Reading a minibinder interface on a DUF4911 protein

The surface this binder covers is mostly helical, a patch of aromatic and aliphatic side chains accompanied by several acidic ones. It belongs to a DUF4911 domain-containing protein from Desulfobacterales.

Target sequence: MQSVLKEYMVDKTKIGFIRFIFEAYEGIAVVTTLEAGTGHIRLAMPPDRQEEVNMVTQALKKDFYFEPR

The 90-residue minibinder meets it mainly through helix 4, with help from helix 1.

Starting binder: MNALKKLSKEELLELAKKIIDEMGNISEDIKERYFLLVDDFVEKVKNGEIEVTAESIEAVANAHKEIVGGSMRVGFRAIILRLVRKAAAQ

Computed backbone of the complex, before any changes:
């Protein structure tokens, strides 16, 4: 399966919460922490789930730092 | 058959409390708000008013919009989806 990889800079204290969300959504994206100290993460998602992942990331941005890298 | 109907409301709320506690670093105030949403959702499912769907989850969040901020809508959905999974595993 081909995965789409997207990187973000996030509030590092929220990485656990971000994982909680994506794991609950039937794993629409796999979260990898690239560097915890800076909040650098990667989301791996199937191409056909990108819109749903975008909806989730947009909702998260309302509450804390969550920006594409 | 809806997995939430396998358990009593009390059992479901106990599971929900554990799920909310697993969400990481959130304040007790935010945990209480999530719990209020879950309490209402579970009650309505158990009394037959709603089924578990994306639409009903959003509708309950909308009914409590005064306490639901930013990411809480995705958090609430995540809690419900995890609750269904845990109930199905019982």
């Amino acid at each position: 399966m081909q995965s789409v990889l997207k990187e973000y800079m996030v509030d590092k204290t929220k990485i656990g919460f971000i994982r909680f969300i994506f794991e609950a959504y039937e794993g629409i994206a796999v979260v990898t922490t690239l560097e915890a100290g800076t909040g650098h993460i990667r989301l791996a998602m199937p191409p056909d789930r990108q819109e749903e992942v975008n909806m989730v990331t947009q909702a998260l941005k309302k509450d804390f730092y969550f920006e594409p890298r | 058959m809806n997995a939430l109907k396998k358990l009593s409301k009390e059992e479901l709320l106990e599971l929900a409390k554990k799920i909310i506690d697993e969400m990481g670093n959130i304040s007790e105030d935010i945990k209480e708000r999530y719990f209020l949403l879950v309490d209402d959702f579970v009650e309505k499912v158990k009394n037959g008013e709603i089924e578990v769907t994306a639409e009903s989850i959003e509708a309950v969040a909308n009914a409590h919009k005064e306490i639901v901020g930013g990411s809480m809508r995705v958090g609430f959905r995540a809690i419900i989806l995890r609750l269904v999974r845990k109930a199905a595993a019982q």

Nothing here is measured in a lab; structures and outcomes alike are computed. Each mutant is made from, and compared with, the best design so far, called the incumbent. Target residues are labelled as such, and all others are the binder's.

On helix 4, Gly70 grazes the target, Ser71 hydrogen-bonds to target Asp63, Val74 lies against target Val56 and Ala59, and Leu81 against target Tyr25. Are Gly70→Asn, Ser71→Asp, Val74→Gln and Leu81→Met likely to reinforce the interaction?

Prediction: No, it is greatly undermined, and no reliable pose emerges. Asp71 may repel target Asp63, though the four effects cannot be separated.

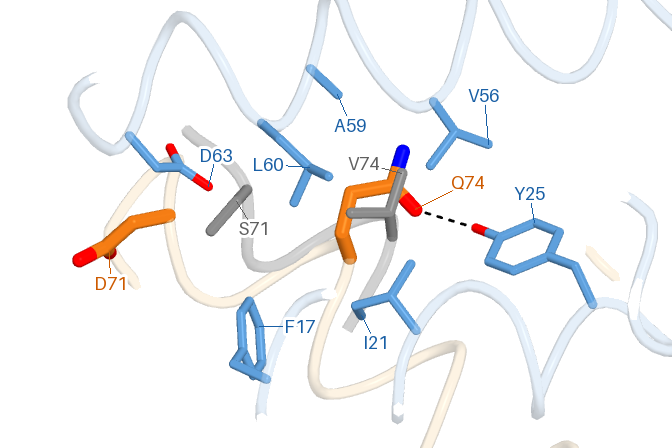
Val74→Gln and Ser71→Asp near target Tyr25, Val56 and Asp63, with old side chains gray, new ones orange and target residues blue. In every panel, a dashed line is a polar contact in that particular model; the text goes by what most predictions agree on, which may be fewer bonds.

Arg85, late in helix 4, hydrogen-bonds to the backbone of target Ala24. Would Arg85→Leu leave predicted binding unaffected?

Prediction: No, binding would drop. Leucine cannot donate that bond and finds no lasting contact. Nearby Arg82 also loses its hydrogen bond to target Phe20 and salt bridge to target Glu23, which may add to the cost.

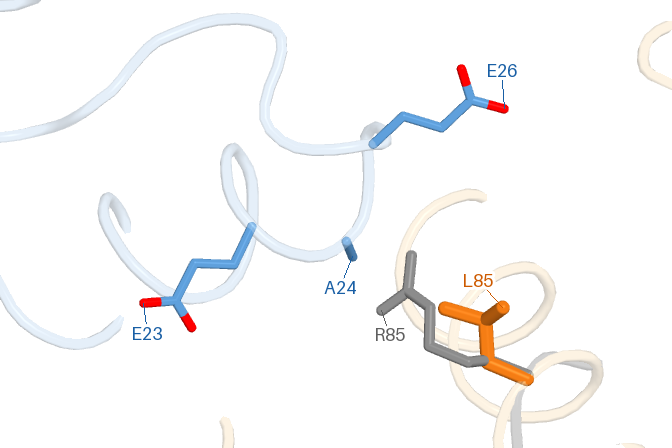
Arg85→Leu beside target Glu23, Ala24 and Glu26.

Ala78, midway along helix 4, rests on target Phe20 and Ile21. Does Ala78→Ile improve on the incumbent?

Prediction: No, binding declines sharply, and the binder's placement becomes uncertain. The space probably fits a methyl group and little more.

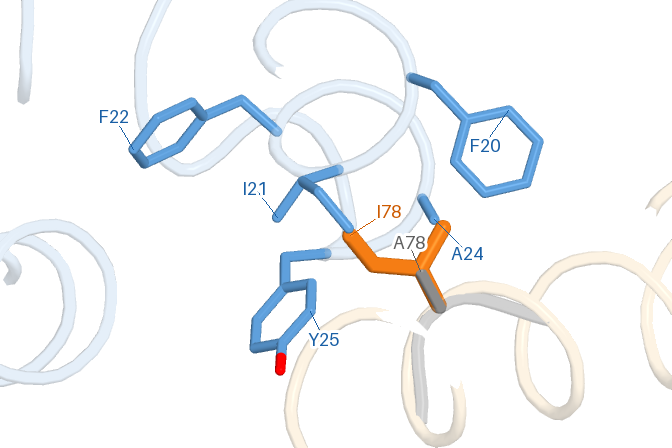
Ala78→Ile overlaid on the incumbent's pose, near target Phe20, Ile21 and Tyr25.

Gly70, at the start of helix 4, only brushes target Ala59, Lys62 and Asp63. Can you order Gly70→Ala without expecting to lose binding?

Prediction: Yes, binding should improve. Ala70 settles against target Ala59 and Lys62, although Val74 gives up its contact with the former. The methyl plausibly adds packing and steadies the helix. This mutant becomes the incumbent.

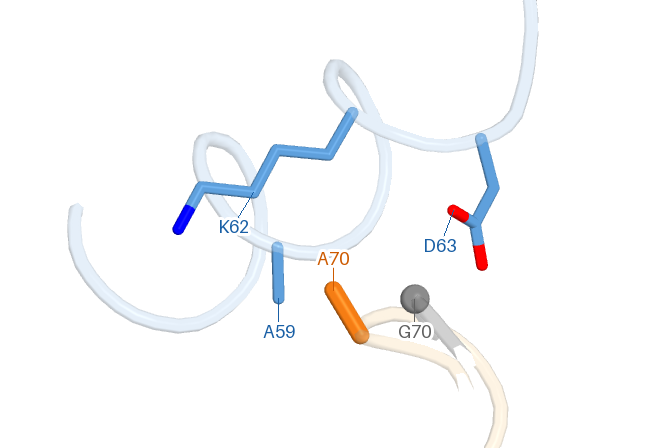
Gly70→Ala beside target Ala59, Lys62 and Asp63.

Glu22 in helix 1 skims target Phe20, Arg77 touches target Tyr25 and pairs with target Glu52, and Ala70 and Arg85 sit as described. How would you categorise Glu22→Asp, Ala70→Lys, Arg77→Phe and Arg85→Glu together?

Prediction: Strongly affinity-reducing, with no dependable pose. Removing two arginines and adding an acid probably suits this acidic surface poorly, but no single replacement can be blamed.

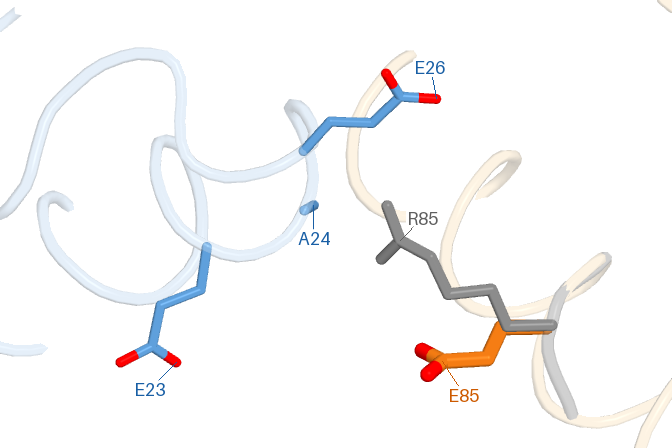
Arg85→Glu overlaid on the incumbent's pose, near target Glu23, Ala24 and Glu26.

Met23 in helix 1 lies across target Phe17 and Phe20. Does Met23→Tyr help or hurt?

Prediction: It hurts binding greatly. Tyrosine touches both rings and Val74 gains packing with target Tyr25, but Arg82 loses its hydrogen bond to target Phe20 and contact with target Ala24. A rigid ring may fit less easily than flexible methionine, though the contacts hardly explain so large a loss.

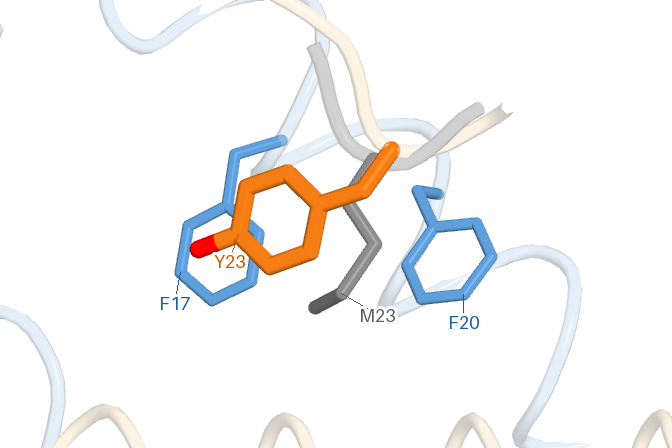
Met23→Tyr beside target Phe17 and Phe20.

Ser71 touches target Leu60 and hydrogen-bonds to target Asp63 through both backbone and side chain. Is Ser71→Ile likely to reinforce the interaction?

Prediction: No, it is severely undermined, leaving the docking unresolved. Isoleucine removes the hydroxyl and adds branched bulk, and either could matter.

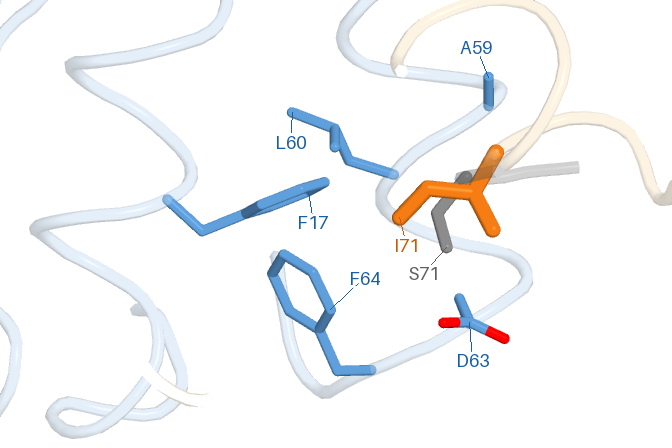
Ser71→Ile near target Leu60, Asp63 and Phe64.

Tyr34 in helix 2 grazes target Phe17, and loop residue Gly69 grazes target Asp63. Ala70 meets target Ala59 and Lys62, while Ala78 nestles among target Phe20, Ile21 and Tyr25. Would Tyr34→Met, Gly69→Asp, Ala70→Trp and Ala78→Val leave predicted binding unaffected?

Prediction: No, binding would drop steeply, with no trustworthy pose. Crowding at position 78 and an acid near target Asp63 are both plausible causes.

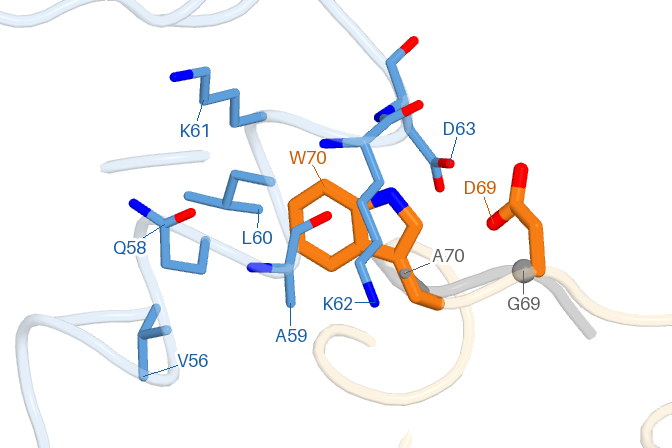
Ala70→Trp and Gly69→Asp overlaid on the incumbent's pose, near target Ala59, Lys62 and Asp63.

Arg85 still reaches the backbone of target Ala24. Does Arg85→Val improve on the incumbent?

Prediction: No, binding declines. Like leucine, valine makes no stable contact, suggesting that this position needs reach and a hydrogen-bond donor.

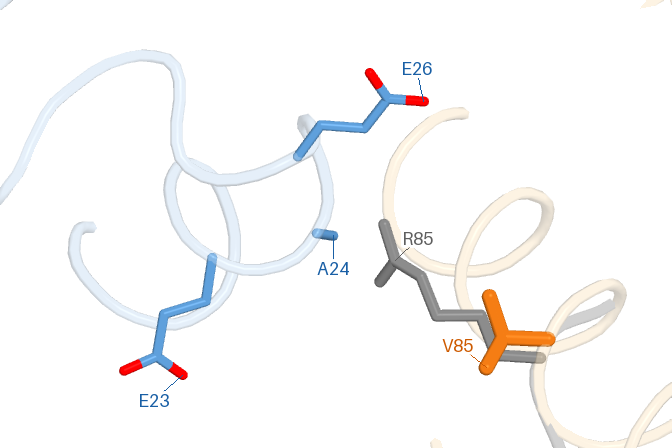
Arg85→Val beside target Glu23, Ala24 and Glu26.

Arg77 on helix 4 leans on target Tyr25 and forms a salt bridge with target Glu52. Can you order Arg77→His without expecting a loss?

Prediction: No, binding likely drops. Histidine touches and hydrogen-bonds to target Tyr25, but Val74's backbone bond to that tyrosine disappears, as does the salt bridge. A shorter, mostly neutral side chain seems a poor exchange.

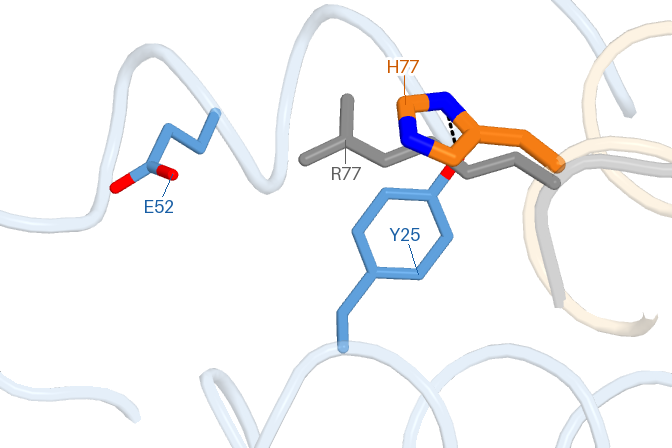
Arg77→His beside target Tyr25 and Glu52.

Gly75 on helix 4 makes only glancing contact with target Phe17 and Ile21. Is Gly75→Ile expected to enhance affinity, reduce it or be neutral?

Prediction: Strongly affinity-reducing. No convincing complex forms, perhaps because a side chain here keeps the helix from approaching closely.

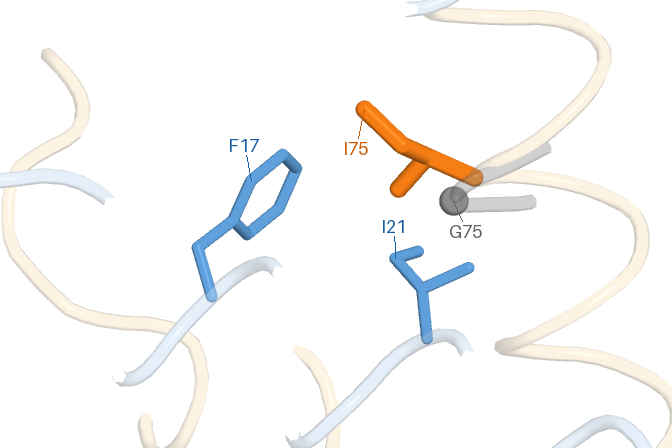
Gly75→Ile beside target Phe17 and Ile21.

At that same glycine, facing target Phe17 and Ile21, does Gly75→Phe help or hurt?

Prediction: It hurts binding, though less than isoleucine. The ring reaches target Phe17, Ile21, Ala59 and Leu60, and contacts appear elsewhere, but Ser71 loses its backbone bond and packing with target Asp63, and Ala70 leaves target Ala59. Bulk apparently unseats the start of the helix, with a flat ring easier to accommodate than isoleucine's branch beside the backbone.

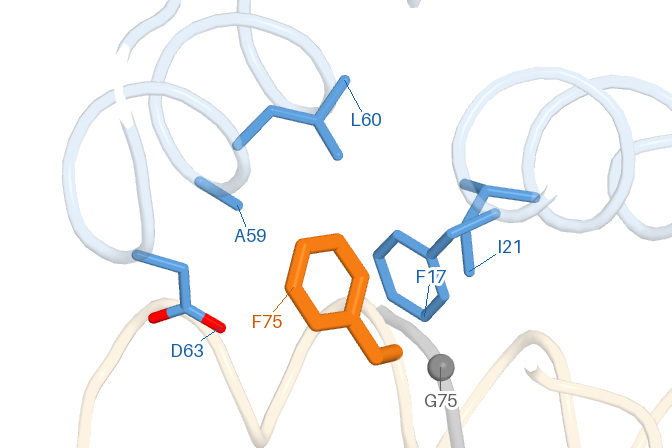
Gly75→Phe among target Phe17, Ile21, Ala59 and Leu60.

Ala70 and Ser71 cover the area around target Ala59 and Asp63, while Arg77 and Leu81 meet target Tyr25. Between these positions, Ala78 sits against target Phe20, Ile21 and Tyr25. Is Ala78→Asn likely to reinforce the interaction?

Prediction: No, it is greatly undermined, and the pose is uncertain. Polar asparagine and nonpolar isoleucine both fare badly, which points to size as the shared problem.

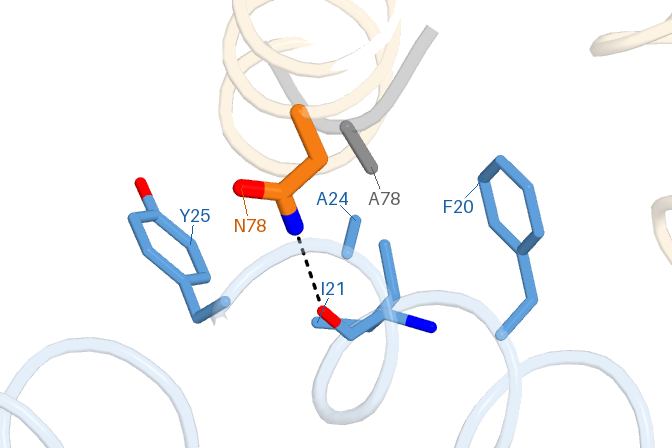
Ala78→Asn among target Phe20, Ile21, Ala24 and Tyr25.

Ala70 contacts target Ala59 and Lys62, Ser71 bonds to target Asp63, and Arg77 and Leu81 rest on target Tyr25. Would Ala70→Tyr, Ser71→Leu, Arg77→Gly and Leu81→Ile leave predicted binding unaffected?

Prediction: No, binding would fall sharply, with no reliable placement. Losing both the serine hydroxyl and the arginine charge is a likely cause, though neither is isolated here.

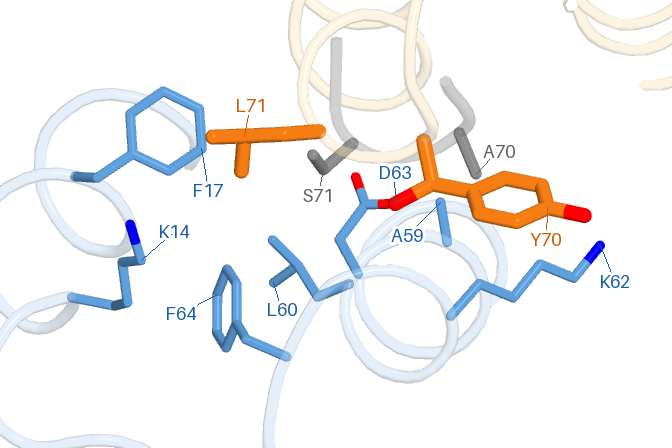
Ser71→Leu and Ala70→Tyr near target Ala59, Leu60, Lys62 and Asp63.

Ala63 in helix 3 has no regular target contact, and Gly69 brushes target Asp63. Val74 touches target Ile21 and Val56, and Leu81 touches target Tyr25. Do Ala63→Glu, Gly69→Ser, Val74→Pro and Leu81→Gly improve on the incumbent?

Prediction: No, binding is on a par, so the incumbent stays. Ser69 hydrogen-bonds to target Asp63. Pro74 lies against target Ile21, Tyr25, Val56 and Ala59 but lacks valine's backbone bond, while Glu63 and Gly81 make no lasting contact. Gains and losses may cancel.

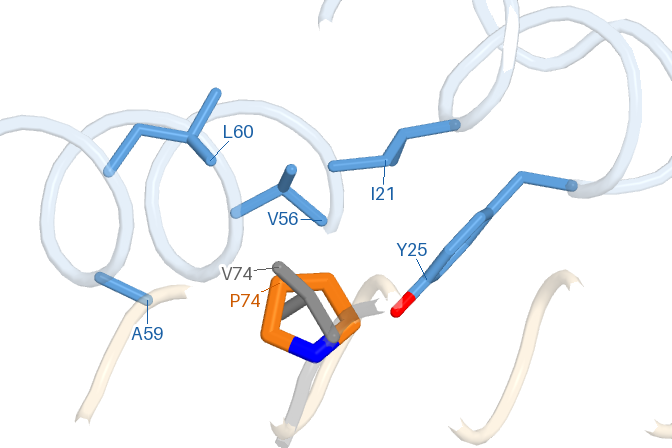
Val74→Pro among target Ile21, Tyr25, Val56 and Ala59.

Leu81 rests against target Tyr25. Can you order Leu81→Phe without expecting a loss?

Prediction: No, binding likely drops. The ring only skims target Ala24 and Tyr25, although Val74 gains packing with the tyrosine. Since glycine is tolerated in the preceding combination, awkward bulk may matter more than the lost contact.

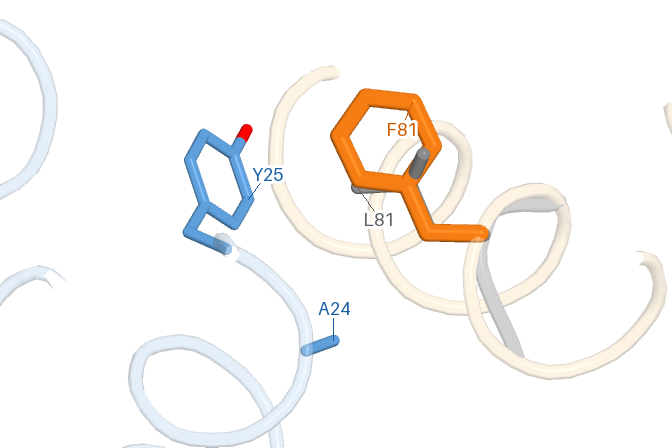
Leu81→Phe beside target Ala24 and Tyr25.

Ile79 on helix 4 presses against target Phe20. How would you categorise Ile79→Val?

Prediction: Affinity-enhancing. Valine keeps that contact with one carbon fewer. It may ease crowding, but the contacts show no clear reason. The new incumbent carries Ala70 and Val79.

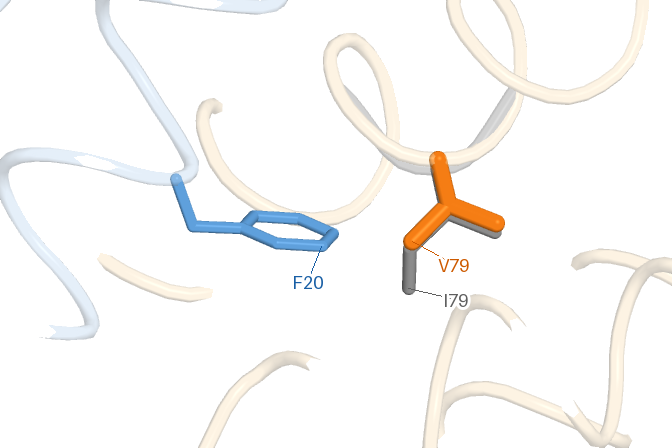
Ile79→Val beside target Phe20.

Val74 touches target Val56, and its backbone hydrogen-bonds to target Tyr25. Does Val74→Trp help or hurt?

Prediction: It hurts binding. Tryptophan spreads over target Ile21, Tyr25, Met55 and Val56, and Leu81 reaches target Ala24, but the backbone bond and Arg77's salt bridge to target Glu52 are lost. The extra packing apparently fails to repay that disruption.

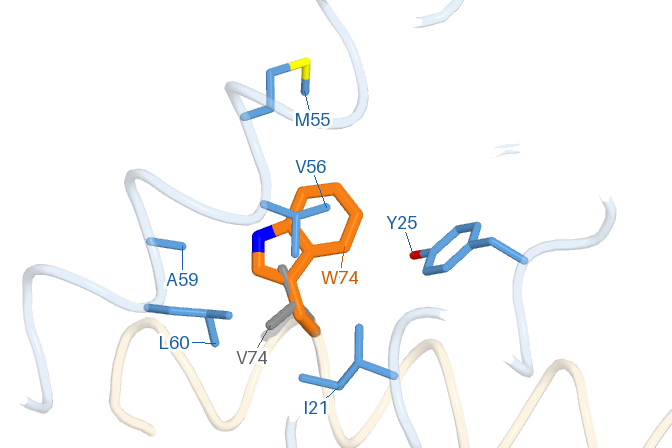
Val74→Trp among target Ile21, Tyr25, Met55 and Val56.

Tyr34 grazes target Phe17, Gly69 grazes target Asp63, and Ala70 meets target Ala59 and Lys62. Arg82 on helix 4 touches target Phe20 and Ala24, bonds to the former's backbone and pairs with target Glu23. Are Tyr34→Phe, Gly69→Asn, Ala70→Pro and Arg82→Lys likely to reinforce the interaction?

Prediction: Yes, it is likely reinforced, and all four are kept. Phe34 now rests on target Phe17, and Asn69 touches and hydrogen-bonds to target Asp63. Pro70, a residue often comfortable at a helix start, retains alanine's contacts. Lys82 keeps the packing but loses both polar links. The new contacts may outweigh that loss, though no one replacement can take the credit.

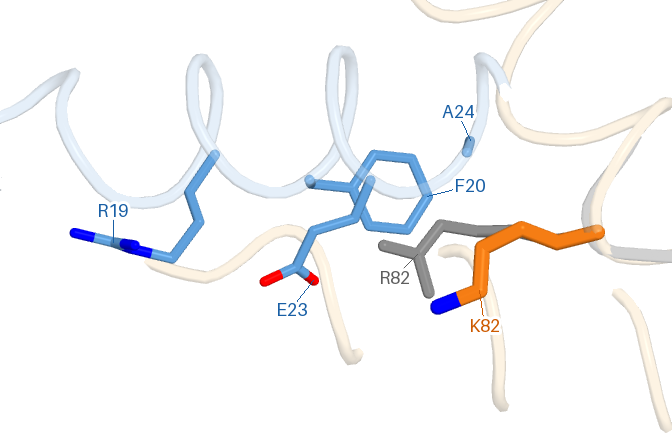
Arg82→Lys near target Phe20, Glu23 and Ala24.

This mutant is the best of the series and is predicted to bind far better than the start, with a confidently modelled interface. It carries Tyr34→Phe, Gly69→Asn, Gly70→Pro, Ile79→Val and Arg82→Lys.

Final binder: MNALKKLSKEELLELAKKIIDEMGNISEDIKERFFLLVDDFVEKVKNGEIEVTAESIEAVANAHKEIVNPSMRVGFRAVILKLVRKAAAQ

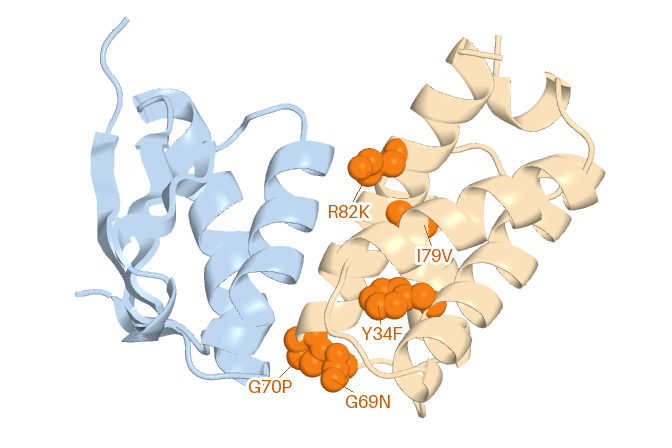
The final complex, with the target pale blue, the binder pale orange and side chains that differ from the start as orange spheres.

The predictions favor a helix that lies close to this target, with glycine at binder position 75, alanine at 78 and compact valines at 74 and 79. Nonpolar Ile19, Met23 and Phe34 cover target Phe17 and Phe20, and Leu81 meets target Tyr25. At the helix start, they favor Ser71 bonding to target Asp63 and alanine over glycine at 70, with Pro70 and Asn69 supported as part of a combination.

They also favor long, basic side chains farther along: Arg77 against target Tyr25, although its salt bridge is absent from the final model, lysine or arginine at 82, and Arg85 reaching the backbone of target Ala24. They disfavor larger side chains at 71, 75 and 78, the aromatic replacements tried at 23, 74 and 81, and possibly acids facing the target's own. Extra contacts tend not to pay when they displace existing hydrogen bonds.